# Notebook: a minibinder against an XRE family transcriptional regulator

The target was an XRE family transcriptional regulator from Eubacteriales, possibly one domain of the full protein. The binder was an 86-residue minibinder. Everything below, structures and outcomes alike, was computed by a structure prediction model, and no experiment has tested it.

Target sequence: MKIGKKIAEARKKKNLTQEQLAELMAVTRQTVSRWELNLAYPEMEKVVKLASLLKVSCDYLLNDDYESPTDGAESAGGPRNPVTRLLLAAKGRLVRMQFTDEADYDLYNKLCTIVEFDGMWMKVEYTKGKATESRLVPISAITSLKFEKEGK

Starting design: SDFFDKIIKLLIKMIKFPGAILEIYKDNHPQVIVGEDEDPIEIPIEELEELDEEEQEKFLKELEEKYQKFLKRRKKRKKKKKKKKR

Predicted starting complex, target first:
């Protein structure tokens, strides 16, 4: 199940029009419509704000297995979850990560830049030889992030 | 109240320093380790949500004190390096 249906259901339960939700989110009505139709996916920052405004958990919005608006509210995506807010604030930072599963050791302790978020996935970029590569890592697989010095 | 906002703002300051480690510890029990590994800062979200205003202010005060101690230790290390370089 994709996020668009869940946004629409939560919005309607709050008796908000798409225009009203767009105003609260500081986006266009067309952006809200595109989210609800699964034609666009809201950034992690927007998902957190949606969850707060609509009184649902981020896990409800992001995980197809969650059908109740409060499912997983205490786990990864609630309005007060500092991990989600810290990761959003760390966008653009250089980090080295450790993971719960050794299966992806090519990224273990590798210098990566946090570039984007897609649901409960974090997109990172890194250099392999002369090329810049990117990967999506599940946030749930990350056990720690060490923040490295930036060039600024 | 803006209790969690204040916590997040302080944590963002802490992770600005190179070597800061965010440990995503056992689901909803994150820890932030800033600088040297003596005093981890734990953010037990579920326990913090149950605090009244007085307890919240005490926690913020203790958190700020830990941050100031970290800055102080970092200042001393910079002084020591300047003396050596002379």
């Amino acid at each position: 199940m994709k996020i668009g249906k869940k946004i629409a259901e939560a919005r309607k339960k709050k008796n908000l029009t798409q225009e009203q939700l767009a105003e609260l989110m500081a986006v266009t009505r067309q952006t809200v419509s595109r989210w609800e139709l699964n034609l666009a996916y809201p950034e992690m920052e927007k998902v957190v704000k949606l969850a707060s405004l609509l009184k649902v958990s981020c896990d409800y919005l992001l995980n197809d297995d969650y059908e109740s608006p409060t499912d997983g509210a205490e786990s990864a995506g609630g309005p007060r979850n500092p991990v989600t807010r810290l990761l959003l604030a760390a966008k653009g930072r250089l980090v080295r990560m450790q993971f719960t599963d050794e299966a992806d050791y090519d990224l273990y302790n590798k210098l990566c830049t946090i570039v984007e978020f897609d649901g409960m996935w974090m997109k990172v970029e890194y250099t392999k030889g002369k090329a810049t590569e990117s990967r999506l890592v599940p946030i749930s697989a990350i056990t720690s992030l060490k923040f490295e010095k930036e060039g600024k | 109240s803006d209790f969690f906002d204040k916590i997040i703002k302080l944590l963002i300051k802490m992770i600005k320093f190179p070597g800061a480690i965010l440990e995503i510890y056992k689901d909803n029990h994150p820890q932030v380790i800033v600088g040297e590994d003596e005093d981890p800062i734990e953010i037990p979200i579920e326990e913090l949500e149950e605090l009244d205003e007085e307890e919240q202010e005490k926690f913020l005060k203790e958190l700020e004190e830990k941050y100031q101690k970290f800055l102080k230790r970092r200042k001393k290390r910079k002084k020591k390096k300047k003396k050596k370089k002379r």

In the starting model, helix 1 of the binder lay against target helices. Ile8, Leu11, Ile12 and Ile15 packed there, mainly around the target's Pro82, Arg85, Leu86 and Ala89, while binder Asp5 formed a salt bridge with target Arg85. Beside the helix, binder strand 1 paired with a target strand: Gly19, Ala20, Leu22 and Ile24 made backbone hydrogen bonds to Phe147, Leu145 and Thr143. Phe4 rested on target Arg80, and Ile45 of helix 2 added a contact with Asn81 and Pro82. Each variant below was built on the current lead, beginning with this design.

## 1. I24L/P30L

Predicted affinity after I24L/P30L stood well above that of the starting design, and the variant became the current lead. Position 24 is in strand 1 and position 30 in strand 2. Leu24 kept everything Ile24 had: packing on target Val83, Ile142 and Thr143, and the backbone pairing with Thr143. Pro30 had packed on Val83; Leu30 made only marginal contact with Val83 and Leu86. Phe4 also lost its packing on Arg80. The contacts do not account for the gain, and the two mutations were not separated.

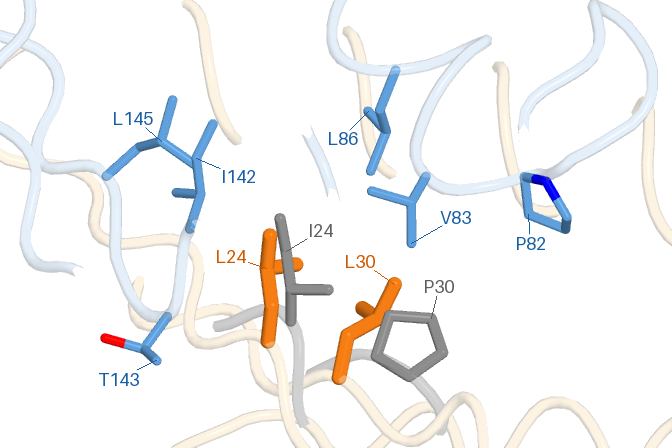
I24L/P30L with target residues Val83, Leu86, Ile142 and Thr143; old side chains are gray, new ones orange and the target's residues blue. In every panel, a dashed line is a polar contact in that particular model; some don't hold up in repeat predictions, and the text doesn't count them.

## 2. L22M/E23M

Consider L22M/E23M, neighboring changes in strand 1. Relative to the current lead, the predicted affinity of this binder for the target was lowered, so the lead stayed. Met22 kept Leu22's packing on target Leu86 and its backbone pairing with Leu145, and also reached Leu87. Met23 packed on Ser144, which Glu23 had only grazed. One possible reason is that methionine offers a polar serine little beyond bulk, though the pair cannot show which change did the harm.

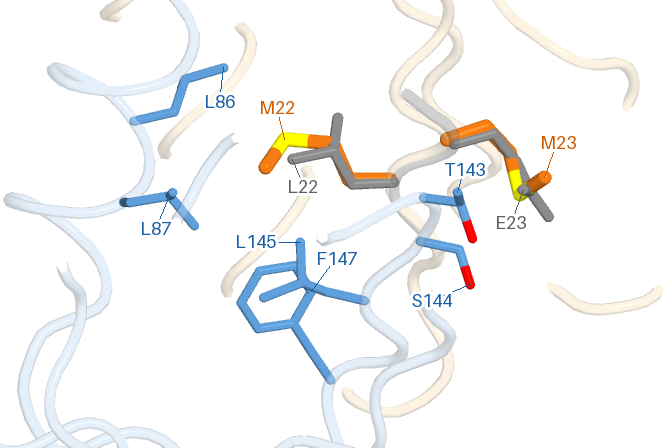
L22M/E23M with target residues Leu86, Leu87, Ser144 and Leu145.

## 3. D2W

Next to the current lead, the D2W variant was predicted to bind the target about equally well, and it was not carried forward. Position 2 is at the start of helix 1, where neither Asp2 nor Trp2 had a steady target contact. A large aromatic side chain probably gains little when it has nothing to lie against. Ile8 lost its packing on target Arg85, without visible consequence for the prediction.

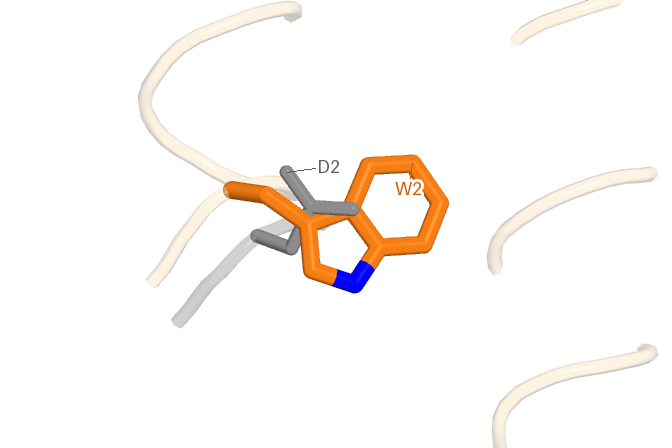
D2W, with no target residue close enough to be drawn.

## 4. L22F

Predicted affinity after L22F stood far below that of the current lead, which was kept. Phe22 still packed on target Leu86, still paired through its backbone with Leu145, and added packing on Phe147. Ile15 gained a contact with Ala90 as well. More contact did not mean a better prediction here. The likeliest reading is that the bulkier aromatic ring suited this spot less well than leucine, although the contact changes alone do not show why.

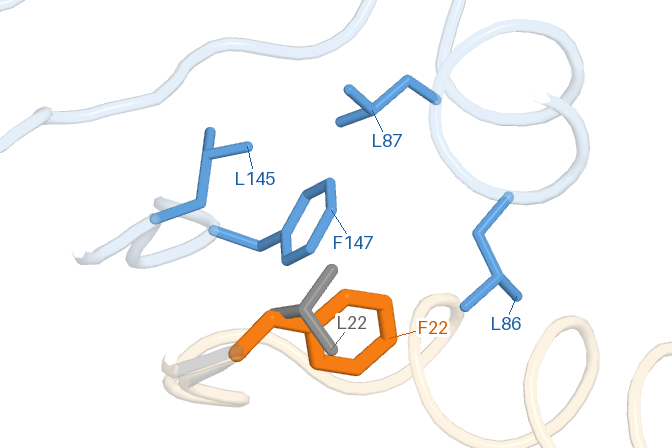
L22F with target residues Leu86, Leu87, Leu145 and Phe147.

## 5. F4R

Consider F4R, in the first turns of helix 1. Relative to the current lead, the predicted affinity of this binder for the target was raised, and F4R was carried forward. In the lead, Phe4 no longer had a steady target contact. Arg4 made a salt bridge with target Glu74, and its side chain hydrogen-bonded to the backbone of Arg80. The new positive charge facing an acidic residue is a plausible source of the gain. Elsewhere, binder Asn28 came to pack on Pro82, Ile15 lost its packing on Leu86, and binder Glu46 sat near Glu74, a pairing of like charges.

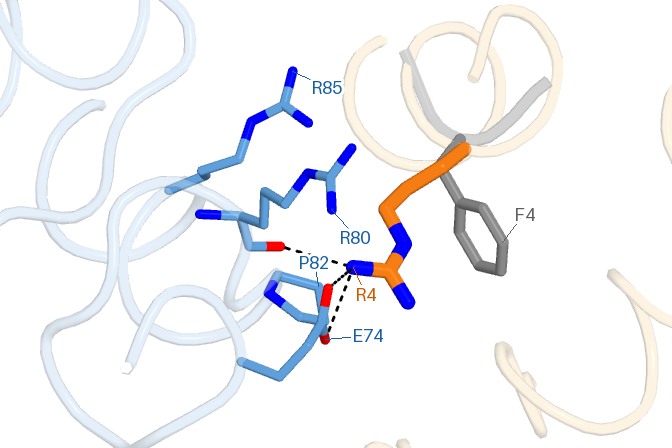
F4R with target residues Glu74, Arg80, Pro82 and Arg85.

## 6. D5S/L22Y

Next to the current lead, the D5S/L22Y variant was predicted to bind the target much worse, and the lead stood. Asp5 had held a salt bridge with target Arg85; Ser5 kept only a hydrogen bond to it. Tyr22 retained the contacts with Leu86 and Leu145 and added Phe147. Arg4's salt bridge with Glu74 and Leu11's packing on Leu86 both disappeared. Losing a negative charge opposite Arg85 may have contributed, but the pair does not separate that from the change at position 22.

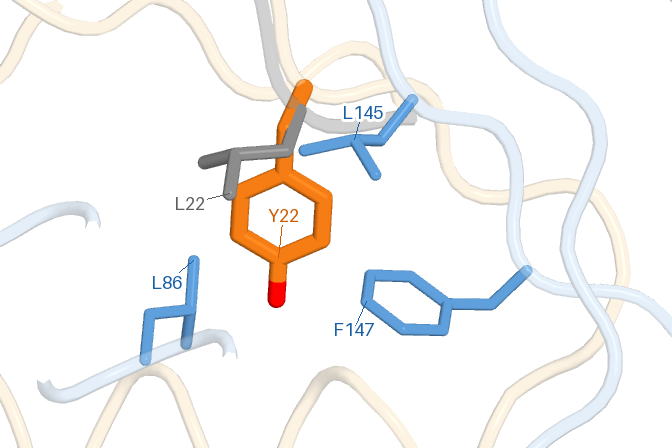
L22Y, from the D5S/L22Y variant, with target residues Leu86, Leu145 and Phe147.

## 7. E23H

Predicted affinity after E23H stood roughly level with that of the current lead, which did not change. In the lead, Glu23 of strand 1 hydrogen-bonded to target Ser144. His23 packed on the same serine instead. Arg4 also lost its hydrogen bond to the backbone of Arg80. Both side chains are polar, which may be why Ser144 accepted either.

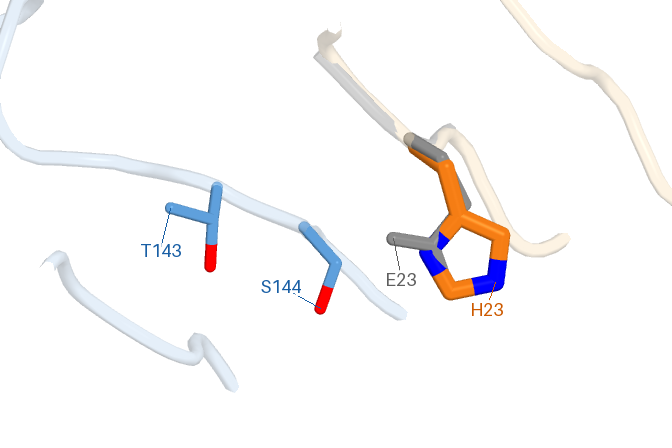
E23H with target residues Thr143 and Ser144.

## 8. D2W/G35E

Consider D2W/G35E, one change at the start of helix 1 and one in a loop. Relative to the current lead, the predicted affinity of this binder for the target was neither clearly raised nor lowered, so neither mutation was kept. No steady target contact existed at either position before or after. Arg4 gained packing on target Pro82. Side chains this far from the target would be expected to matter little.

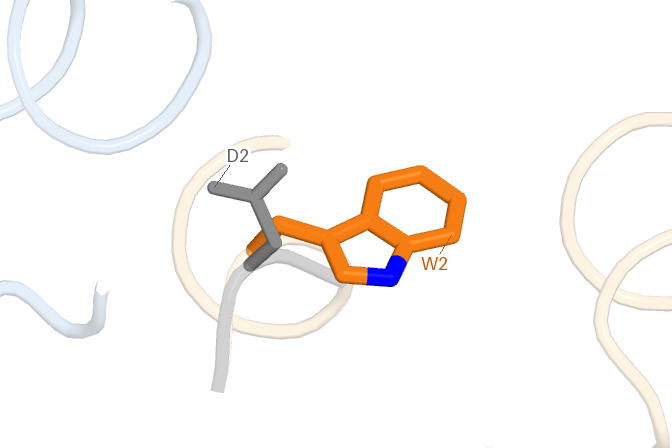
D2W, from the D2W/G35E variant, with the old binder laid onto the new pose and no target residue close enough to be drawn.

## 9. F3Y

Next to the current lead, the F3Y variant was predicted to bind the target about equally well, and the lead was retained. Phe3, in helix 1, had no steady target contact, and neither did Tyr3. The added hydroxyl had no target partner in the model, which fits the flat result.

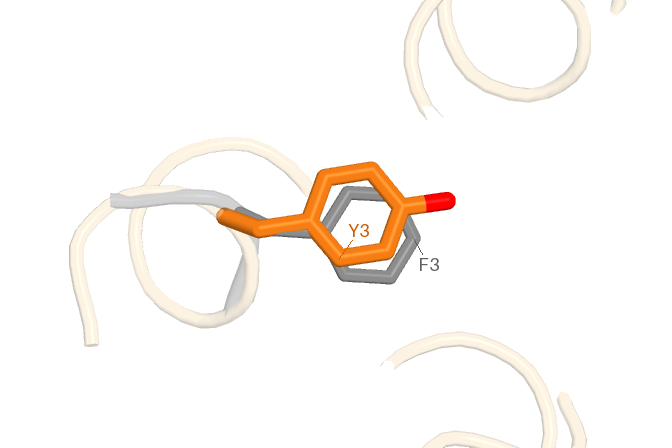
F3Y, with no target residue close enough to be drawn.

## 10. D2W/K6R

Predicted affinity after D2W/K6R stood far below that of the current lead, and the variant was dropped. The binder shifted on the target. Trp2 now packed on Val83, Ile142, Thr143, Ser144 and Leu145, and Phe3 packed on Pro82, Val83 and Leu86. Arg6, like Lys6, touched nothing steadily. In exchange, Arg4 lost both its salt bridge with Glu74 and its hydrogen bond to the backbone of Arg80, and Gly19 lost its pairing with Phe147. The new greasy contacts apparently did not repay those polar losses.

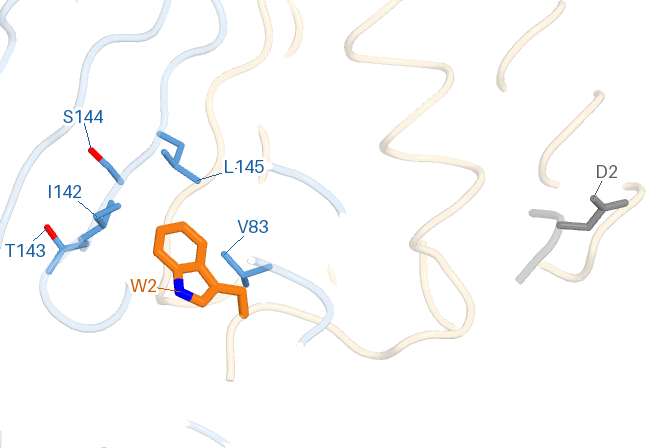
D2W, from the D2W/K6R variant, with the old binder laid onto the new pose and target residues Val83, Ile142, Thr143, Ser144 and Leu145.

## 11. K16R/L22Y

Consider K16R/L22Y. Relative to the current lead, the predicted affinity of this binder for the target was strongly lowered, and the lead remained. Arg16, near the end of helix 1, only grazed target Arg93, just as Lys16 had; both carry the same charge as that arginine. Tyr22 kept its pairing with Leu145 but exchanged packing on Leu86 for packing on Phe147. Ala20 lost its backbone bond to Phe147, and Leu11 its contact with Leu86. Tyrosine's bulk and polar hydroxyl may suit the Leu86 surface poorly, though two changes were made together.

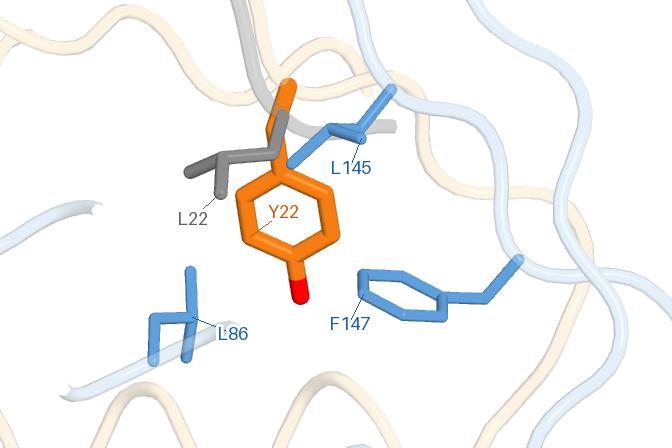
L22Y, from the K16R/L22Y variant, with target residues Leu86, Leu145 and Phe147.

## 12. I12A/K16E

Next to the current lead, the I12A/K16E variant was predicted to bind the target about equally well, and neither mutation was adopted. Ile12, in the middle of helix 1, had packed on target Ala89; the smaller Ala12 only brushed Leu86 and Ala89. Glu16 has the charge to attract Arg93, yet its contact stayed marginal. Ile15 regained packing on Leu86, which may have offset the trimmed side chain.

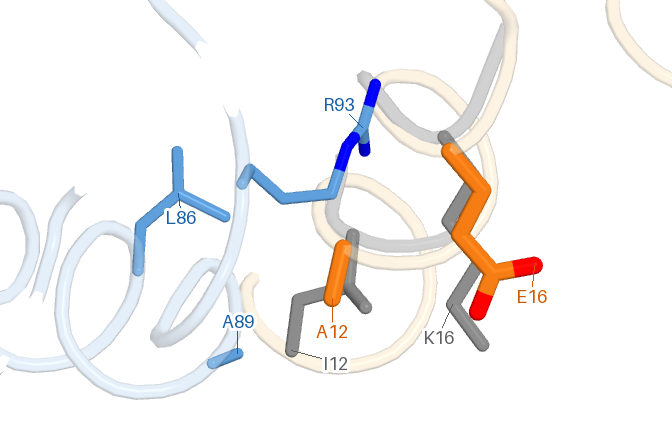
I12A/K16E with target residues Leu86, Ala89 and Arg93.

## 13. I8L/K16L

Predicted affinity after I8L/K16L stood about level with that of the current lead, which was left as it was. Leu8 packed on target Pro82 and Arg85 exactly as Ile8 had, and Leu16 remained at the margin near Arg93. Leucine and isoleucine are similar in size and greasiness, a reasonable explanation for the unchanged contacts at position 8.

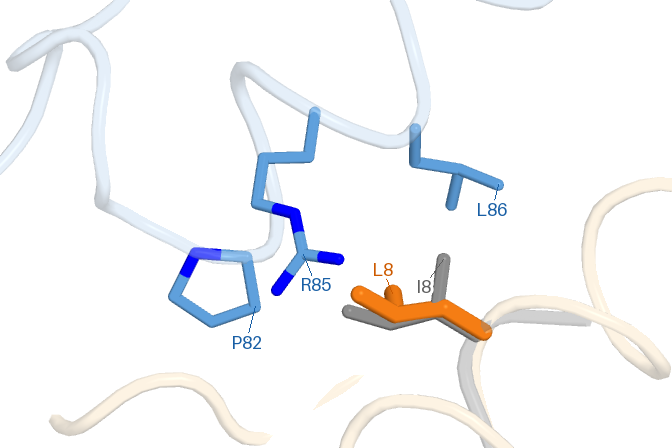
I8L, from the I8L/K16L variant, with target residues Pro82, Arg85 and Leu86.

## 14. I12L/G19F

Consider I12L/G19F. Relative to the current lead, the predicted affinity of this binder for the target was greatly lowered, so the lead stayed in place. Leu12 kept the contact with target Ala89 and added Leu86. At the start of strand 1, Phe19 preserved the backbone pairing with Phe147 and packed on Lys146 and Glu148. A large aromatic group beside two charged residues may be a poor match, but the contacts do not settle it, and the mutations were not tested apart.

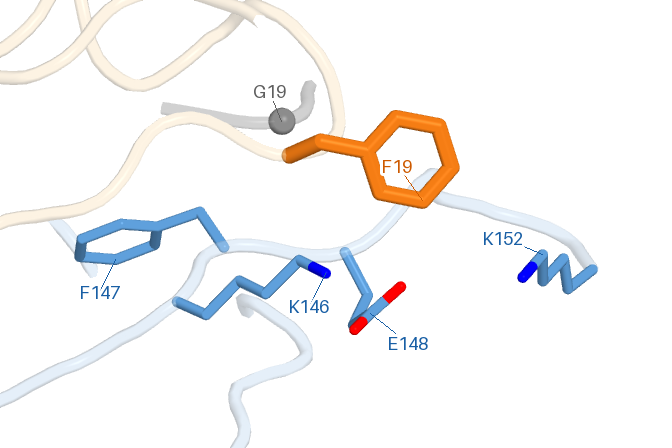
G19F, from the I12L/G19F variant, with target residues Lys146, Phe147, Glu148 and Lys152.

## 15. R4A/I15Y

Next to the current lead, the R4A/I15Y variant was predicted to bind the target far worse, and it was set aside. Arg4 had held Glu74 and the backbone of Arg80; Ile15 had packed on Phe147, with its backbone bonded to Arg93. The model no longer placed the binder with confidence, so the new contacts cannot be read. Alanine cannot supply the lost charge, which may be part of the reason, but I15Y could equally be to blame.

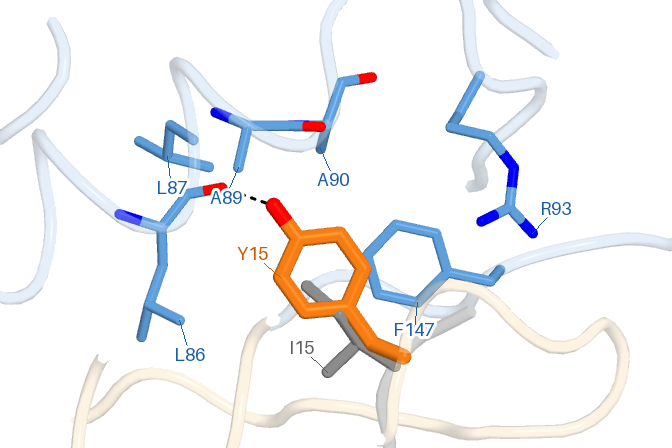
I15Y, from the R4A/I15Y variant, with target residues Leu86, Ala89, Arg93 and Phe147.

## 16. G19E

Predicted affinity after G19E stood far below that of the current lead, which was kept. Gly19 had paired through its backbone with target Phe147; Glu19 had no steady contact. The binder shifted, and the backbone bonds of Ala20 to Phe147 and Leu22 to Leu145 went too, as did Arg4's bond to the backbone of Arg80. Glycine's lack of a side chain probably matters where the strand pairing begins.

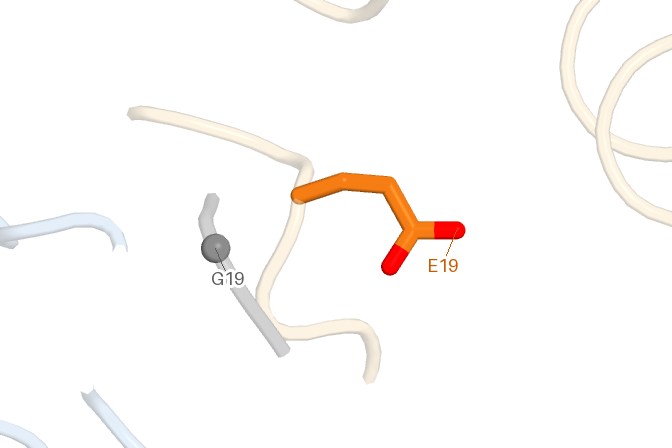
G19E, with the old binder laid onto the new pose and no target residue close enough to be drawn.

## 17. L22F/L24I

Consider L22F/L24I, both in strand 1. Relative to the current lead, the predicted affinity of this binder for the target was lowered, and the lead was unchanged. Ile24 matched Leu24's contacts with target Val83, Ile142 and Thr143. Phe22 kept Leu86 and Leu145 and added Phe147, while Leu11 lost its packing on Leu86. The ring's extra bulk may again have been unwelcome, but the share due to L24I is unknown.

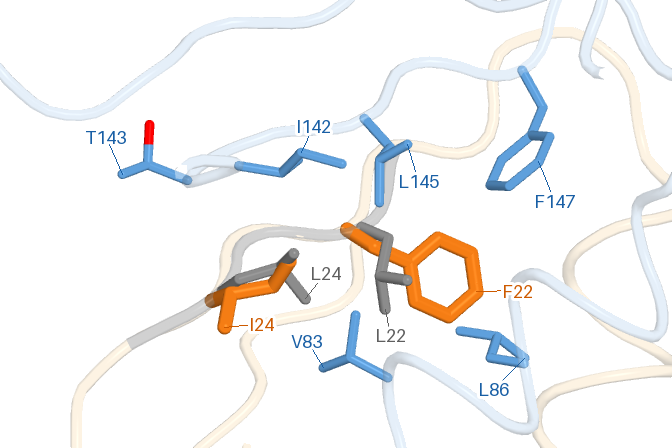
L22F/L24I with target residues Val83, Leu86, Ile142, Thr143 and Phe147.

## 18. I21T/L22F

Next to the current lead, the I21T/L22F variant was predicted to bind the target much worse, and the lead held. Ile21 had packed on target Lys146; the smaller, more polar Thr21 only skimmed Ser144, Leu145 and Lys146. Phe22 again added Phe147 to its contacts. Arg4 lost its bond to the backbone of Arg80. Less greasy surface at position 21 may have hurt alongside the ring at 22.

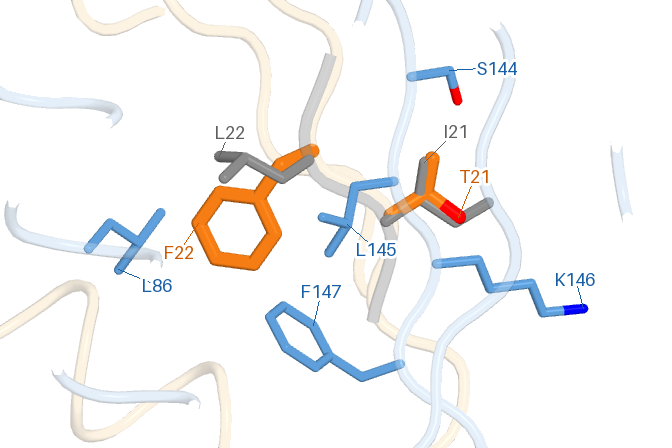
I21T/L22F with target residues Leu86, Ser144, Leu145, Lys146 and Phe147.

## 19. I8Q/L24T

Predicted affinity after I8Q/L24T stood below that of the current lead, and neither mutation was kept. Gln8 still packed on target Pro82 and Arg85, touched Leu86, and hydrogen-bonded to the backbone of Pro82. Thr24 kept Val83 and the pairing with Thr143, and bonded to the backbone of Ile142, but no longer packed on Ile142 or Thr143. Swapping greasy side chains for polar ones probably cost more than the new hydrogen bonds returned.

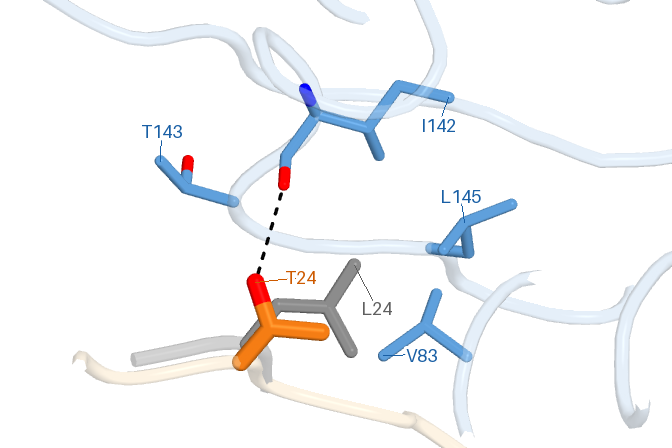
L24T, from the I8Q/L24T variant, with target residues Val83, Ile142, Thr143 and Leu145.

## The final design

The best design overall was the starting sequence with I24L, P30L and F4R. Its predicted affinity was far above that of the start, and the model placed it with confidence.

Final design: SDFRDKIIKLLIKMIKFPGAILELYKDNHLQVIVGEDEDPIEIPIEELEELDEEEQEKFLKELEEKYQKFLKRRKKRKKKKKKKKR

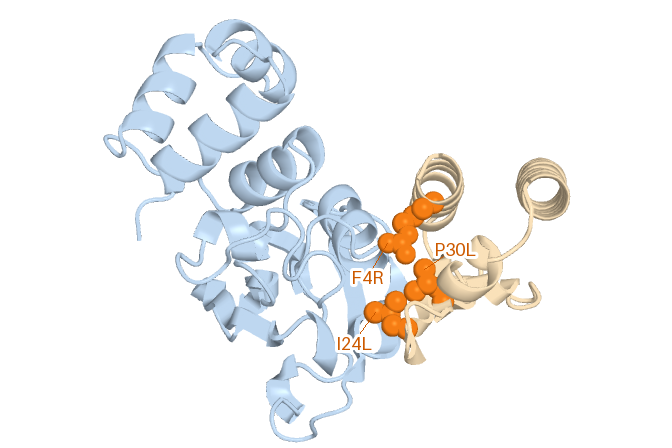
The whole final complex, with the target pale blue, the binder pale orange and the side chains that differ from the start shown as orange spheres.

## What this target wants from a binder

The predictions favor a greasy helix face and a well-paired strand, with charges at the helix's start. At position 4, arginine is favored to meet target Glu74 and the backbone of Arg80. Asp5 is worth keeping opposite Arg85, though its only replacement came with a change at position 22.

Position 22 favors leucine against Leu86. Phenylalanine alone was predicted to be much worse, and every variant with methionine, phenylalanine or tyrosine there fell, even when contacts were added. Position 24 favors a greasy side chain against Val83, Ile142 and Thr143; leucine arrived with the first gain, but its edge over isoleucine was never isolated. Position 19 favors glycine, since glutamate alone was strongly unfavorable and phenylalanine fell in company with I12L. Ile21 looks worth keeping over threonine, with the same caution about paired changes.

Some positions were more forgiving. Leucine at 8 and alanine at 12 held level in their pairings, and histidine could replace Glu23. Positions 2, 3 and 35 offered no predicted gain, and a tryptophan at 2 came with a shifted pose when combined with K6R. Above all, the predictions advise against counting contacts as progress: several variants touched more of the target and were still expected to bind it less well.